Reading a nanobody interface on a phage tail assembly chaperone

The surface this nanobody covers is largely helical, with hydrophobic side chains lying among positively charged ones. It belongs to a phage tail assembly chaperone from Burkholderiales. All structures and binding outcomes here are computed, with no measured affinities behind them.

Target sequence: MFNLTPSETFKETVKIQVKTESGSWREESFTAIFQRSDEERRQELHNKPFAEVVEEFLVGWEMKDLQRMPVEFTPDNKAAFMRLPAAVRETAITYLRTNAGAKEKN

Starting nanobody: EVQLVESGGGVVQPGGSLRLSCAASGFTIRDAFLYWYRQAAGIERELIASIDDLGDTEYVDSVKGRFTISRDNSENTMYLQMNSLRAEDTGLYYCAAIDFGENSFTRYWGQGTLVTVSS

Folding the sequences together gives this model.
Amino acid sequence: MFNLTPSETFKETVKIQVKTESGSWREESFTAIFQRSDEERRQELHNKPFAEVVEEFLVGWEMKDLQRMPVEFTPDNKAAFMRLPAAVRETAITYLRTNAGAKEKN
Amino acid sequence: EVQLVESGGGVVQPGGSLRLSCAASGFTIRDAFLYWYRQAAGIERELIASIDDLGDTEYVDSVKGRFTISRDNSENTMYLQMNSLRAEDTGLYYCAAIDFGENSFTRYWGQGTLVTVSS
Repeated sequence: MFNLTPSETFKETVKIQVKTESGSWREESFTAIFQRSDEERRQELHNKPFAEVVEEFLVGWEMKDLQRMPVEFTPDNKAAFMRLPAAVRETAITYLRTNAGAKEKN
Repeated sequence: EVQLVESGGGVVQPGGSLRLSCAASGFTIRDAFLYWYRQAAGIERELIASIDDLGDTEYVDSVKGRFTISRDNSENTMYLQMNSLRAEDTGLYYCAAIDFGENSFTRYWGQGTLVTVSS
């Protein structure tokens, strides 16, 4: 049996540097669940706004808030996420970094 | 206004070395993924090396161990150190960048620098 139309996802840690109220920096992170793109689609990503990339390719997450309570991946929570520019930026960059040929460490 | 300008190409004997430079203007490479491509006569341009914004590198098997990509954000320049050169390495070498310093990704290409490996 062979699936000619596979839809694959993969997980990647997204790290966001957040400036605290005291002026120091804290690293926040979550596990993004990304939809894999084929080679043709990947080449088109270089002309896309960050928000468009994240809207299309972020299809789930494993995320906890600062009280360590799960944050479900729901349309409302994704909409709230999309309003956080730093989160959107780092998510888009992480997706393209892992999906655009910058792969293994030397 | 954006430019990527390659330099350092030339004629070299097999086993020799060259260092290519790619100087960027109009954007900062600090917020970019950087690439070297090469194109031999009659074939498609191929990606041979990449370095991301975190400094992590990737190479195709044919250059691994011989070529080293690097970046110097303070000089806004990336480099390709090419050692143990072979005749098969002859071609036009392009630098490229994906700039993410704005709220989107933008790809830029250099014009290329010629490397000829011959006796």

Numbering runs sequentially along each chain, not by an antibody scheme. Changes are always in the binder, and the target's residues are marked as such. Each candidate is made from the running best, initially the starting nanobody, and its changes are dropped unless stated otherwise.

Problem 1. In CDR2, T57 has no steady contact, while F100 in CDR3 rests on target F50 and I93. Is T57->L + F100->W a predicted upgrade for binding?

Solution. No, it's a predicted downgrade, with no reliable placement on the target. Tryptophan may be too bulky here, though neither change is tested alone.

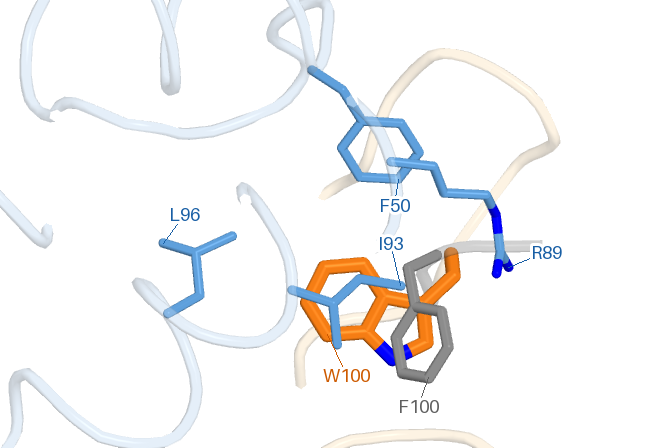
F100->W, with the old side chain gray, the new one orange, and target F50, R89, I93 and L96 blue. Each close-up shows one of several predicted models, with close polar atoms joined by dashes; some don't hold up in repeat predictions, and the text doesn't count them.

Problem 2. In CDR2, L54 lies against target R97, and E58 against target K103. Is the L54->I + E58->Y variant a stronger binder in prediction?

Solution. No, it's predicted to be far weaker, and its position is uncertain. Isoleucine branches closer to the backbone and may fit the arginine poorly; losing glutamate's charge could also matter.

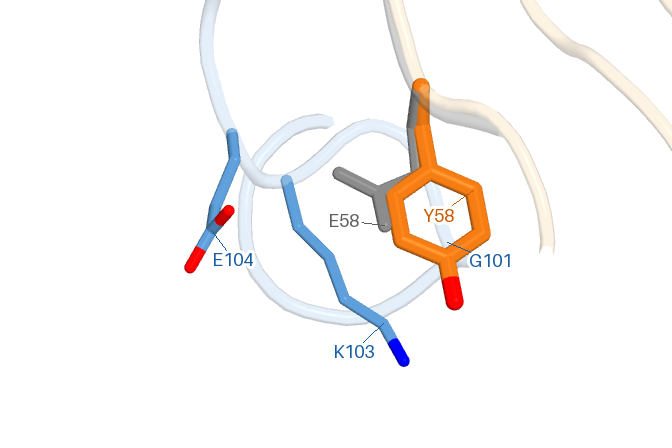
E58->Y, overlaid on the earlier design's pose, with target G101, K103 and E104.

Problem 3. Y35 in CDR1 grazes target A100, and E58 touches target K103. What's the predicted binding verdict on Y35->S + E58->K?

Solution. Indifferent: no real change is expected, so the running best stands. S35 has no steady partner and K58 meets target A102. The binder shifts, gaining contacts with target L45, R89 and G101 while F105 leaves target A92 and I93. These may cancel out.

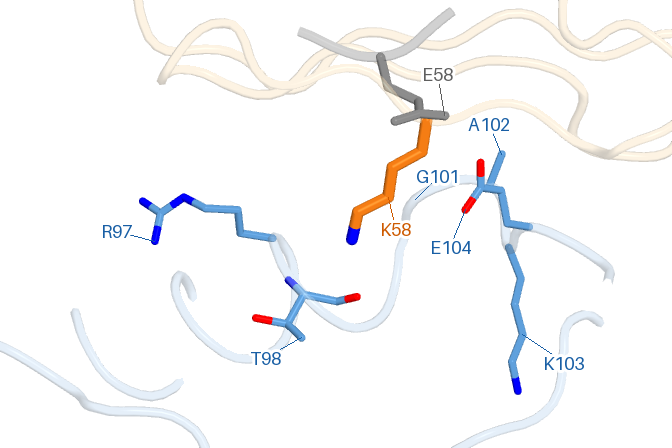
E58->K with target R97, A102 and K103.

Problem 4. E58 contacts target K103, and F100 covers target F50 and I93. Is E58->D + F100->W positive, negative or null for predicted affinity?

Solution. Strongly negative, most likely, with no dependable binding geometry. Both tryptophan candidates fare poorly, which suggests crowding, although the shorter acid may contribute.

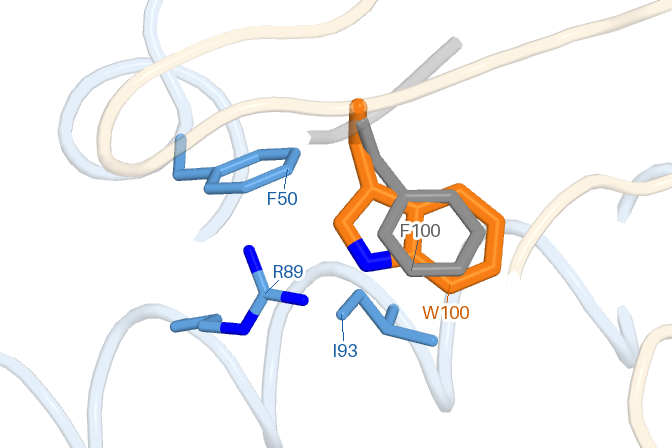
F100->W with target F50, R89 and I93.

Problem 5. E58 sits against target K103, while E102 in CDR3 only brushes target F50. Is E58->Y + E102->G a predicted upgrade over the running best?

Solution. Yes, it's a predicted upgrade, and both changes carry forward. Y58 still touches target K103, the G102 backbone hydrogen-bonds to target R89, and R107 gains backbone hydrogen bonds with target H46 and N47. Glycine's flexibility may let CDR3 settle, but the credit cannot be divided.

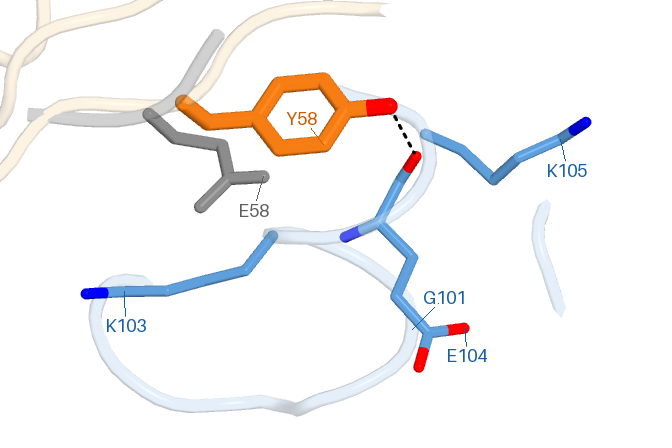
E58->Y with target G101, K103, E104 and K105.

Problem 6. In CDR3, N103 bonds backbone to backbone with target F50, and S104 rests on P49 in a target loop. Is the N103->A + S104->Y variant expected to bind more strongly?

Solution. No, it's predicted to be weaker. Y104 spreads over target N47, K48 and P49, but A103 merely skims target P49 and F50, and G102 loses its bond to target R89. The added packing and a new F105 backbone bond to target N47 apparently fail to repay the losses.

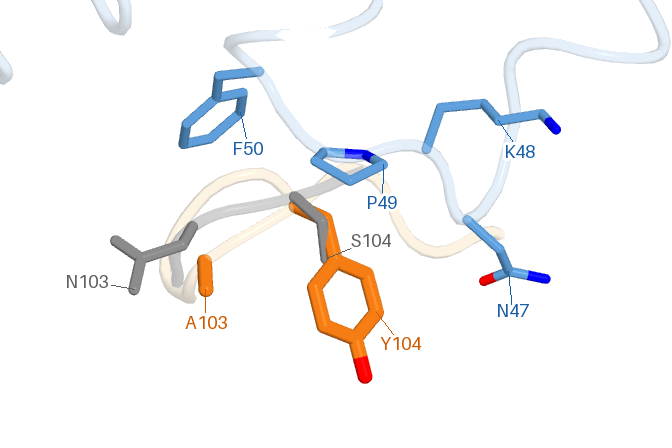
N103->A + S104->Y with target N47, K48, P49 and F50.

Problem 7. F33 in CDR1 touches target L96 and R97. F105 in CDR3 nestles among target H46, F50, V53, A92, I93 and L96. What's the predicted verdict on F33->T + F105->L?

Solution. Unfavorable: much weaker computed binding, and no trustworthy arrangement of the complex. Replacing both rings with smaller side chains probably leaves hydrophobic surface poorly covered.

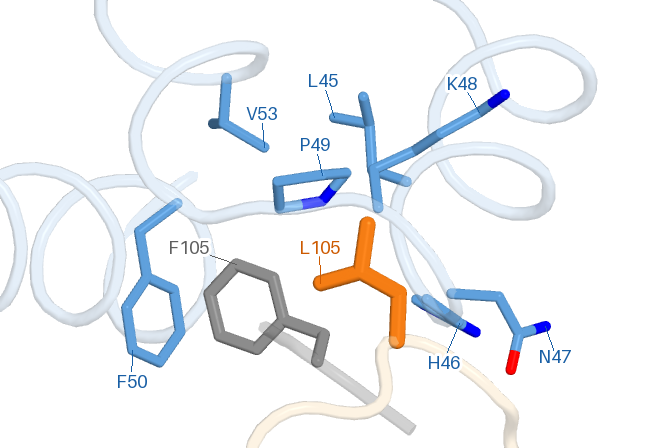
F105->L, overlaid on the earlier design's pose, with target H46, K48, F50 and V53.

Problem 8. F100 lies on target F50 and I93, and both F100 and G102 make backbone hydrogen bonds to target R89. Is F100->K + G102->T positive, negative or null for modelled affinity?

Solution. Sharply negative, most likely, and the binder cannot be placed reliably. Lysine would bring positive charge to a greasy patch near an arginine, and threonine may restrict the loop.

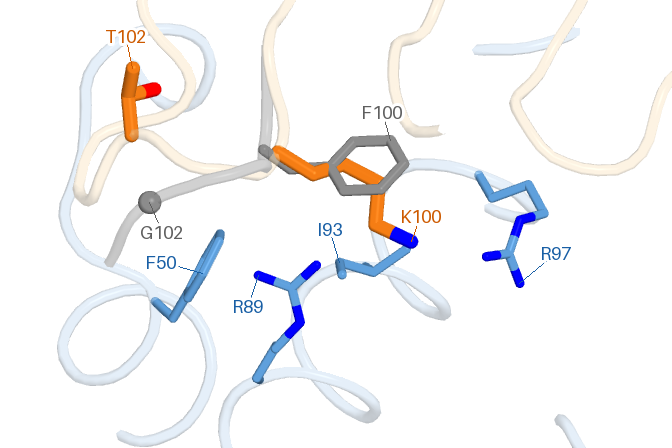
F100->K + G102->T, overlaid on the earlier design's pose, with target F50, R89, I93 and R97.

Problem 9. D53 in CDR2 forms a salt bridge with target R97, and Y58 leans on target K103. Is D53->G + Y58->N a predicted upgrade?

Solution. No, it's a large predicted downgrade, with the new contacts unresolved. Glycine cannot form the salt bridge, a plausible cause, though the tyrosine ring disappears too.

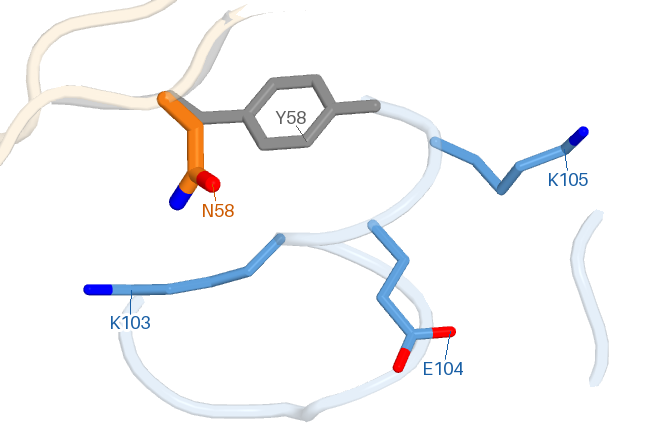
Y58->N, overlaid on the earlier design's pose, with target K103, E104 and K105.

Problem 10. N103 bonds to the backbone of target F50. R107 in CDR3 lies against target H46 and hydrogen-bonds with target Q43, H46 and N47. Is the N103->Y + R107->F variant predicted to bind more strongly?

Solution. Yes, much more strongly in prediction, and it becomes the running best. Y103 keeps its backbone bond. F107 gives up arginine's side-chain bonds but retains the packing and backbone bonds. Target R89 trades its bond with G102 for a salt bridge with D31 in CDR1. A neutral ring may suit the histidine and this basic surface better than arginine does, though Y103 could contribute as well.

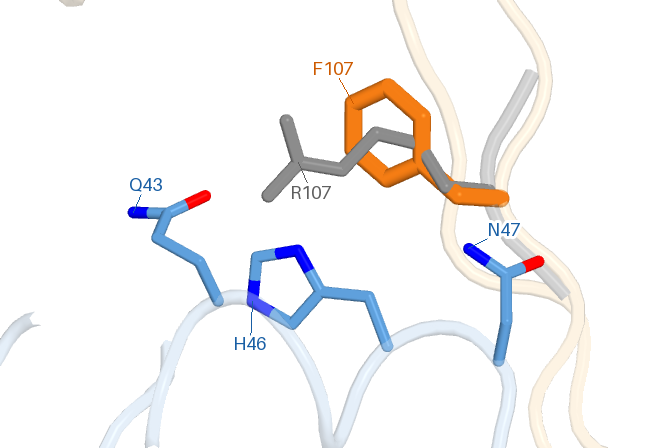
R107->F with target Q43, H46 and N47.

Problem 11. D52 in CDR2 abuts target R97, while T57 has no regular partner. What's the predicted binding verdict on D52->Y + T57->L?

Solution. Unfavorable: far weaker binding is expected, and no convincing pose emerges. Tyrosine removes a negative charge beside the arginine and may crowd it. T57->L, also present in the first candidate, could share the blame.

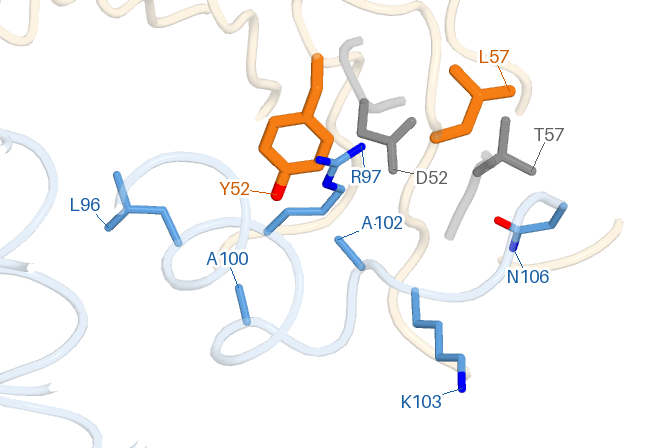
D52->Y + T57->L with target L96, R97, A100 and K103.

Problem 12. D56 in CDR2 makes no lasting contact, and F105 fills the patch around target F50, V53 and L96. How does D56->F + F105->M rate for predicted affinity: positive, negative or null?

Solution. Very negative, most likely, with the binder's placement in doubt. Flexible methionine may be a poor substitute for a flat ring, although the effect of F56 is unknown.

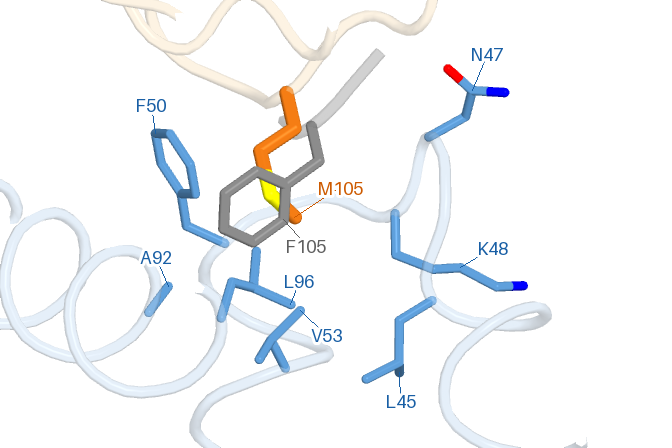
F105->M with target F50, V53, A92 and L96.

Problem 13. F33 now touches target I93, L96 and R97, and T106 in CDR3 pairs its backbone with that of target H46. Is F33->V + T106->S a predicted upgrade?

Solution. No, it's a steep predicted downgrade. The binder moves, V33 reaches only target L96 and A100, and S106 loses the backbone bond and just grazes target N47. The D31 salt bridge goes too. The smaller side chains may no longer hold the loops in register.

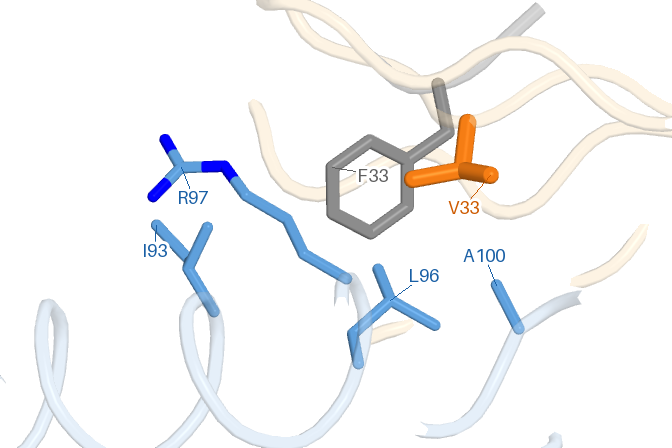
F33->V with target I93, L96, R97 and A100.

Problem 14. D31 pairs its charge with target R89, and F100 rests on target F50 and I93. Is the D31->Q + F100->Y variant a stronger binder in prediction?

Solution. No, it's computed to be much weaker. Y100 keeps phenylalanine's contacts, but Q31 hardly reaches target R89, and F33 leaves target I93. The lost salt bridge is the likelier cause, though tyrosine's hydroxyl may also carry a cost.

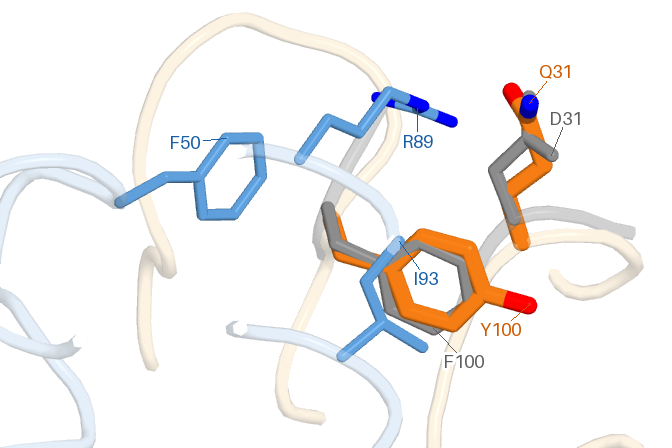
D31->Q + F100->Y with target F50, R89 and I93.

Problem 15. Y35 has no steady contact here, and S104 lightly brushes target K48, P49 and F50. What's the predicted verdict on Y35->N + S104->V?

Solution. Unfavorable: much weaker modelled binding. N35 finds no partner, while V104 presses on target N47, K48 and P49. Backbone bonds appear elsewhere, but the D31 salt bridge breaks, and I98 and F105 leave target H46. As with tyrosine, extra bulk at 104 may displace CDR3; Y35 might also support the binder's own structure.

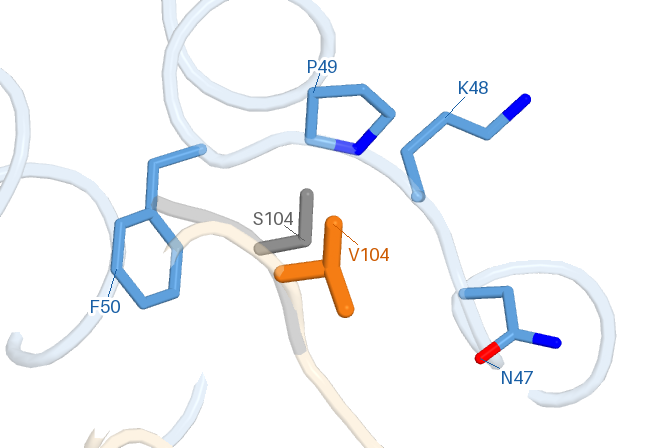
S104->V with target N47, K48, P49 and F50.

Problem 16. Y58 now lacks a steady partner, while F105 spans the hydrophobic patch from target H46 to L96. Is Y58->F + F105->V positive, negative or null for computed affinity?

Solution. Heavily negative, most likely. F58 skims target A102. V105 bonds to the backbone of target N47 and K48 but packs against only target F50 and L96, and the D31 salt bridge and I98 contacts vanish. Valine seems too small for the space.

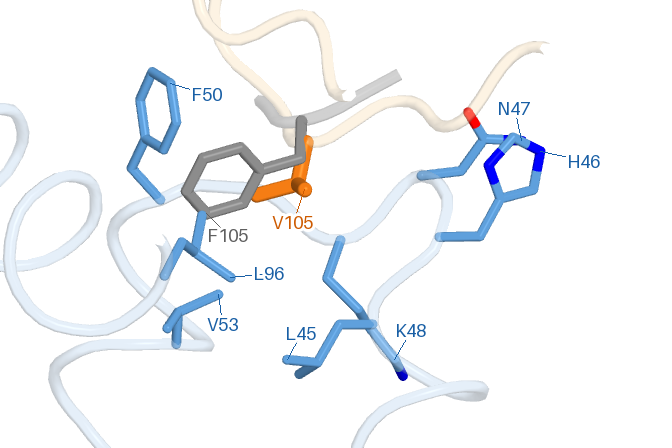
F105->V with target H46, F50, V53 and L96.

Problem 17. D52 touches target R97, and I98 in CDR3 touches target H46 and L96. Is D52->E + I98->M a predicted upgrade over the running best?

Solution. No, it's a large predicted downgrade. Both new residues keep the same partners, so their own contacts do not explain it. The D31 salt bridge and the F105 contact with target H46 disappear, perhaps because longer side chains nudge the interface.

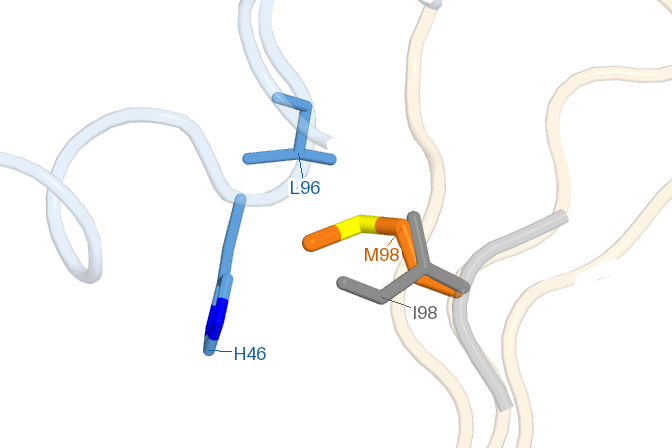
I98->M with target H46 and L96.

Problem 18. Y103 bonds to the backbone of target F50, and F105 occupies the adjoining hydrophobic patch. Is the Y103->V + F105->L variant expected to be a stronger binder?

Solution. No, it's predicted to be far weaker. V103 loses the backbone bond, and L105, like valine before it, packs against only target F50 and L96. Despite gains at target R42 and A100, the D31 salt bridge and I98 contacts are lost. An underfilled patch again seems likely to contribute.

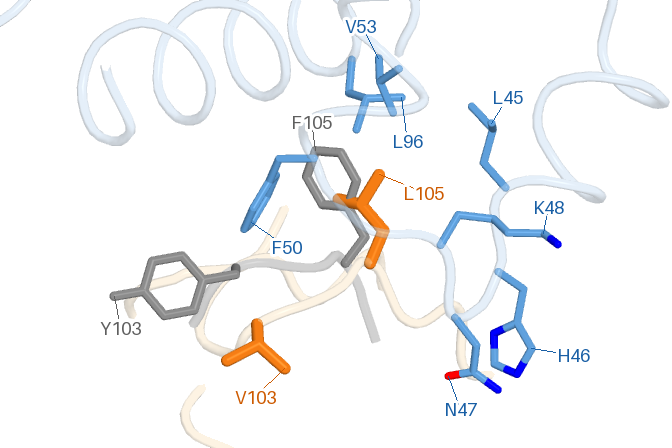
Y103->V + F105->L with target H46, K48, F50, V53 and L96.

The best design overall carries E58->Y + E102->G + N103->Y + R107->F. It is predicted to bind far better than the start, with a confidently modelled interface.

Final nanobody: EVQLVESGGGVVQPGGSLRLSCAASGFTIRDAFLYWYRQAAGIERELIASIDDLGDTYYVDSVKGRFTISRDNSENTMYLQMNSLRAEDTGLYYCAAIDFGGYSFTFYWGQGTLVTVSS

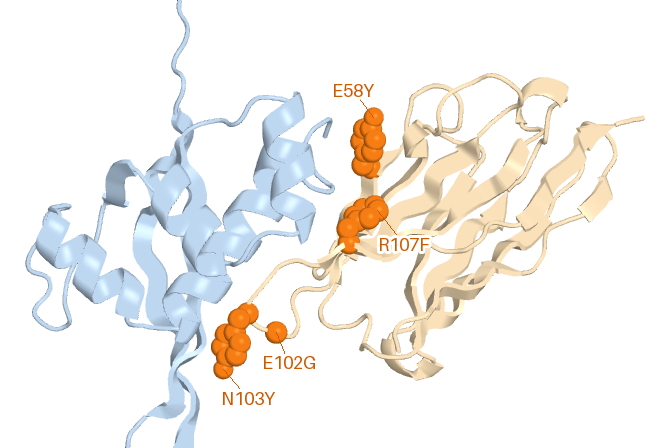
The whole final complex, with the target pale blue, the binder pale orange and side chains that differ from the start as orange spheres.

The predictions favor phenylalanines at binder positions 33, 100 and 105, with isoleucine at 98, covering the hydrophobic surface around target F50, I93 and L96. They favor short acids at the arginines: D31 for target R89, and D52 and D53, alongside L54, for target R97. CDR3 does best with glycine at 102, serine at 104 and aromatic rings at 103 and 107, its backbone hydrogen-bonding along target H46 to F50.

Because the changes come in pairs, each single-position preference is an inference. With that caution, the predictions argue against replacing the rings at 33 and 105 with non-aromatic side chains, enlarging or charging 100, adding bulk at 104, or removing the acids that face the target's arginines.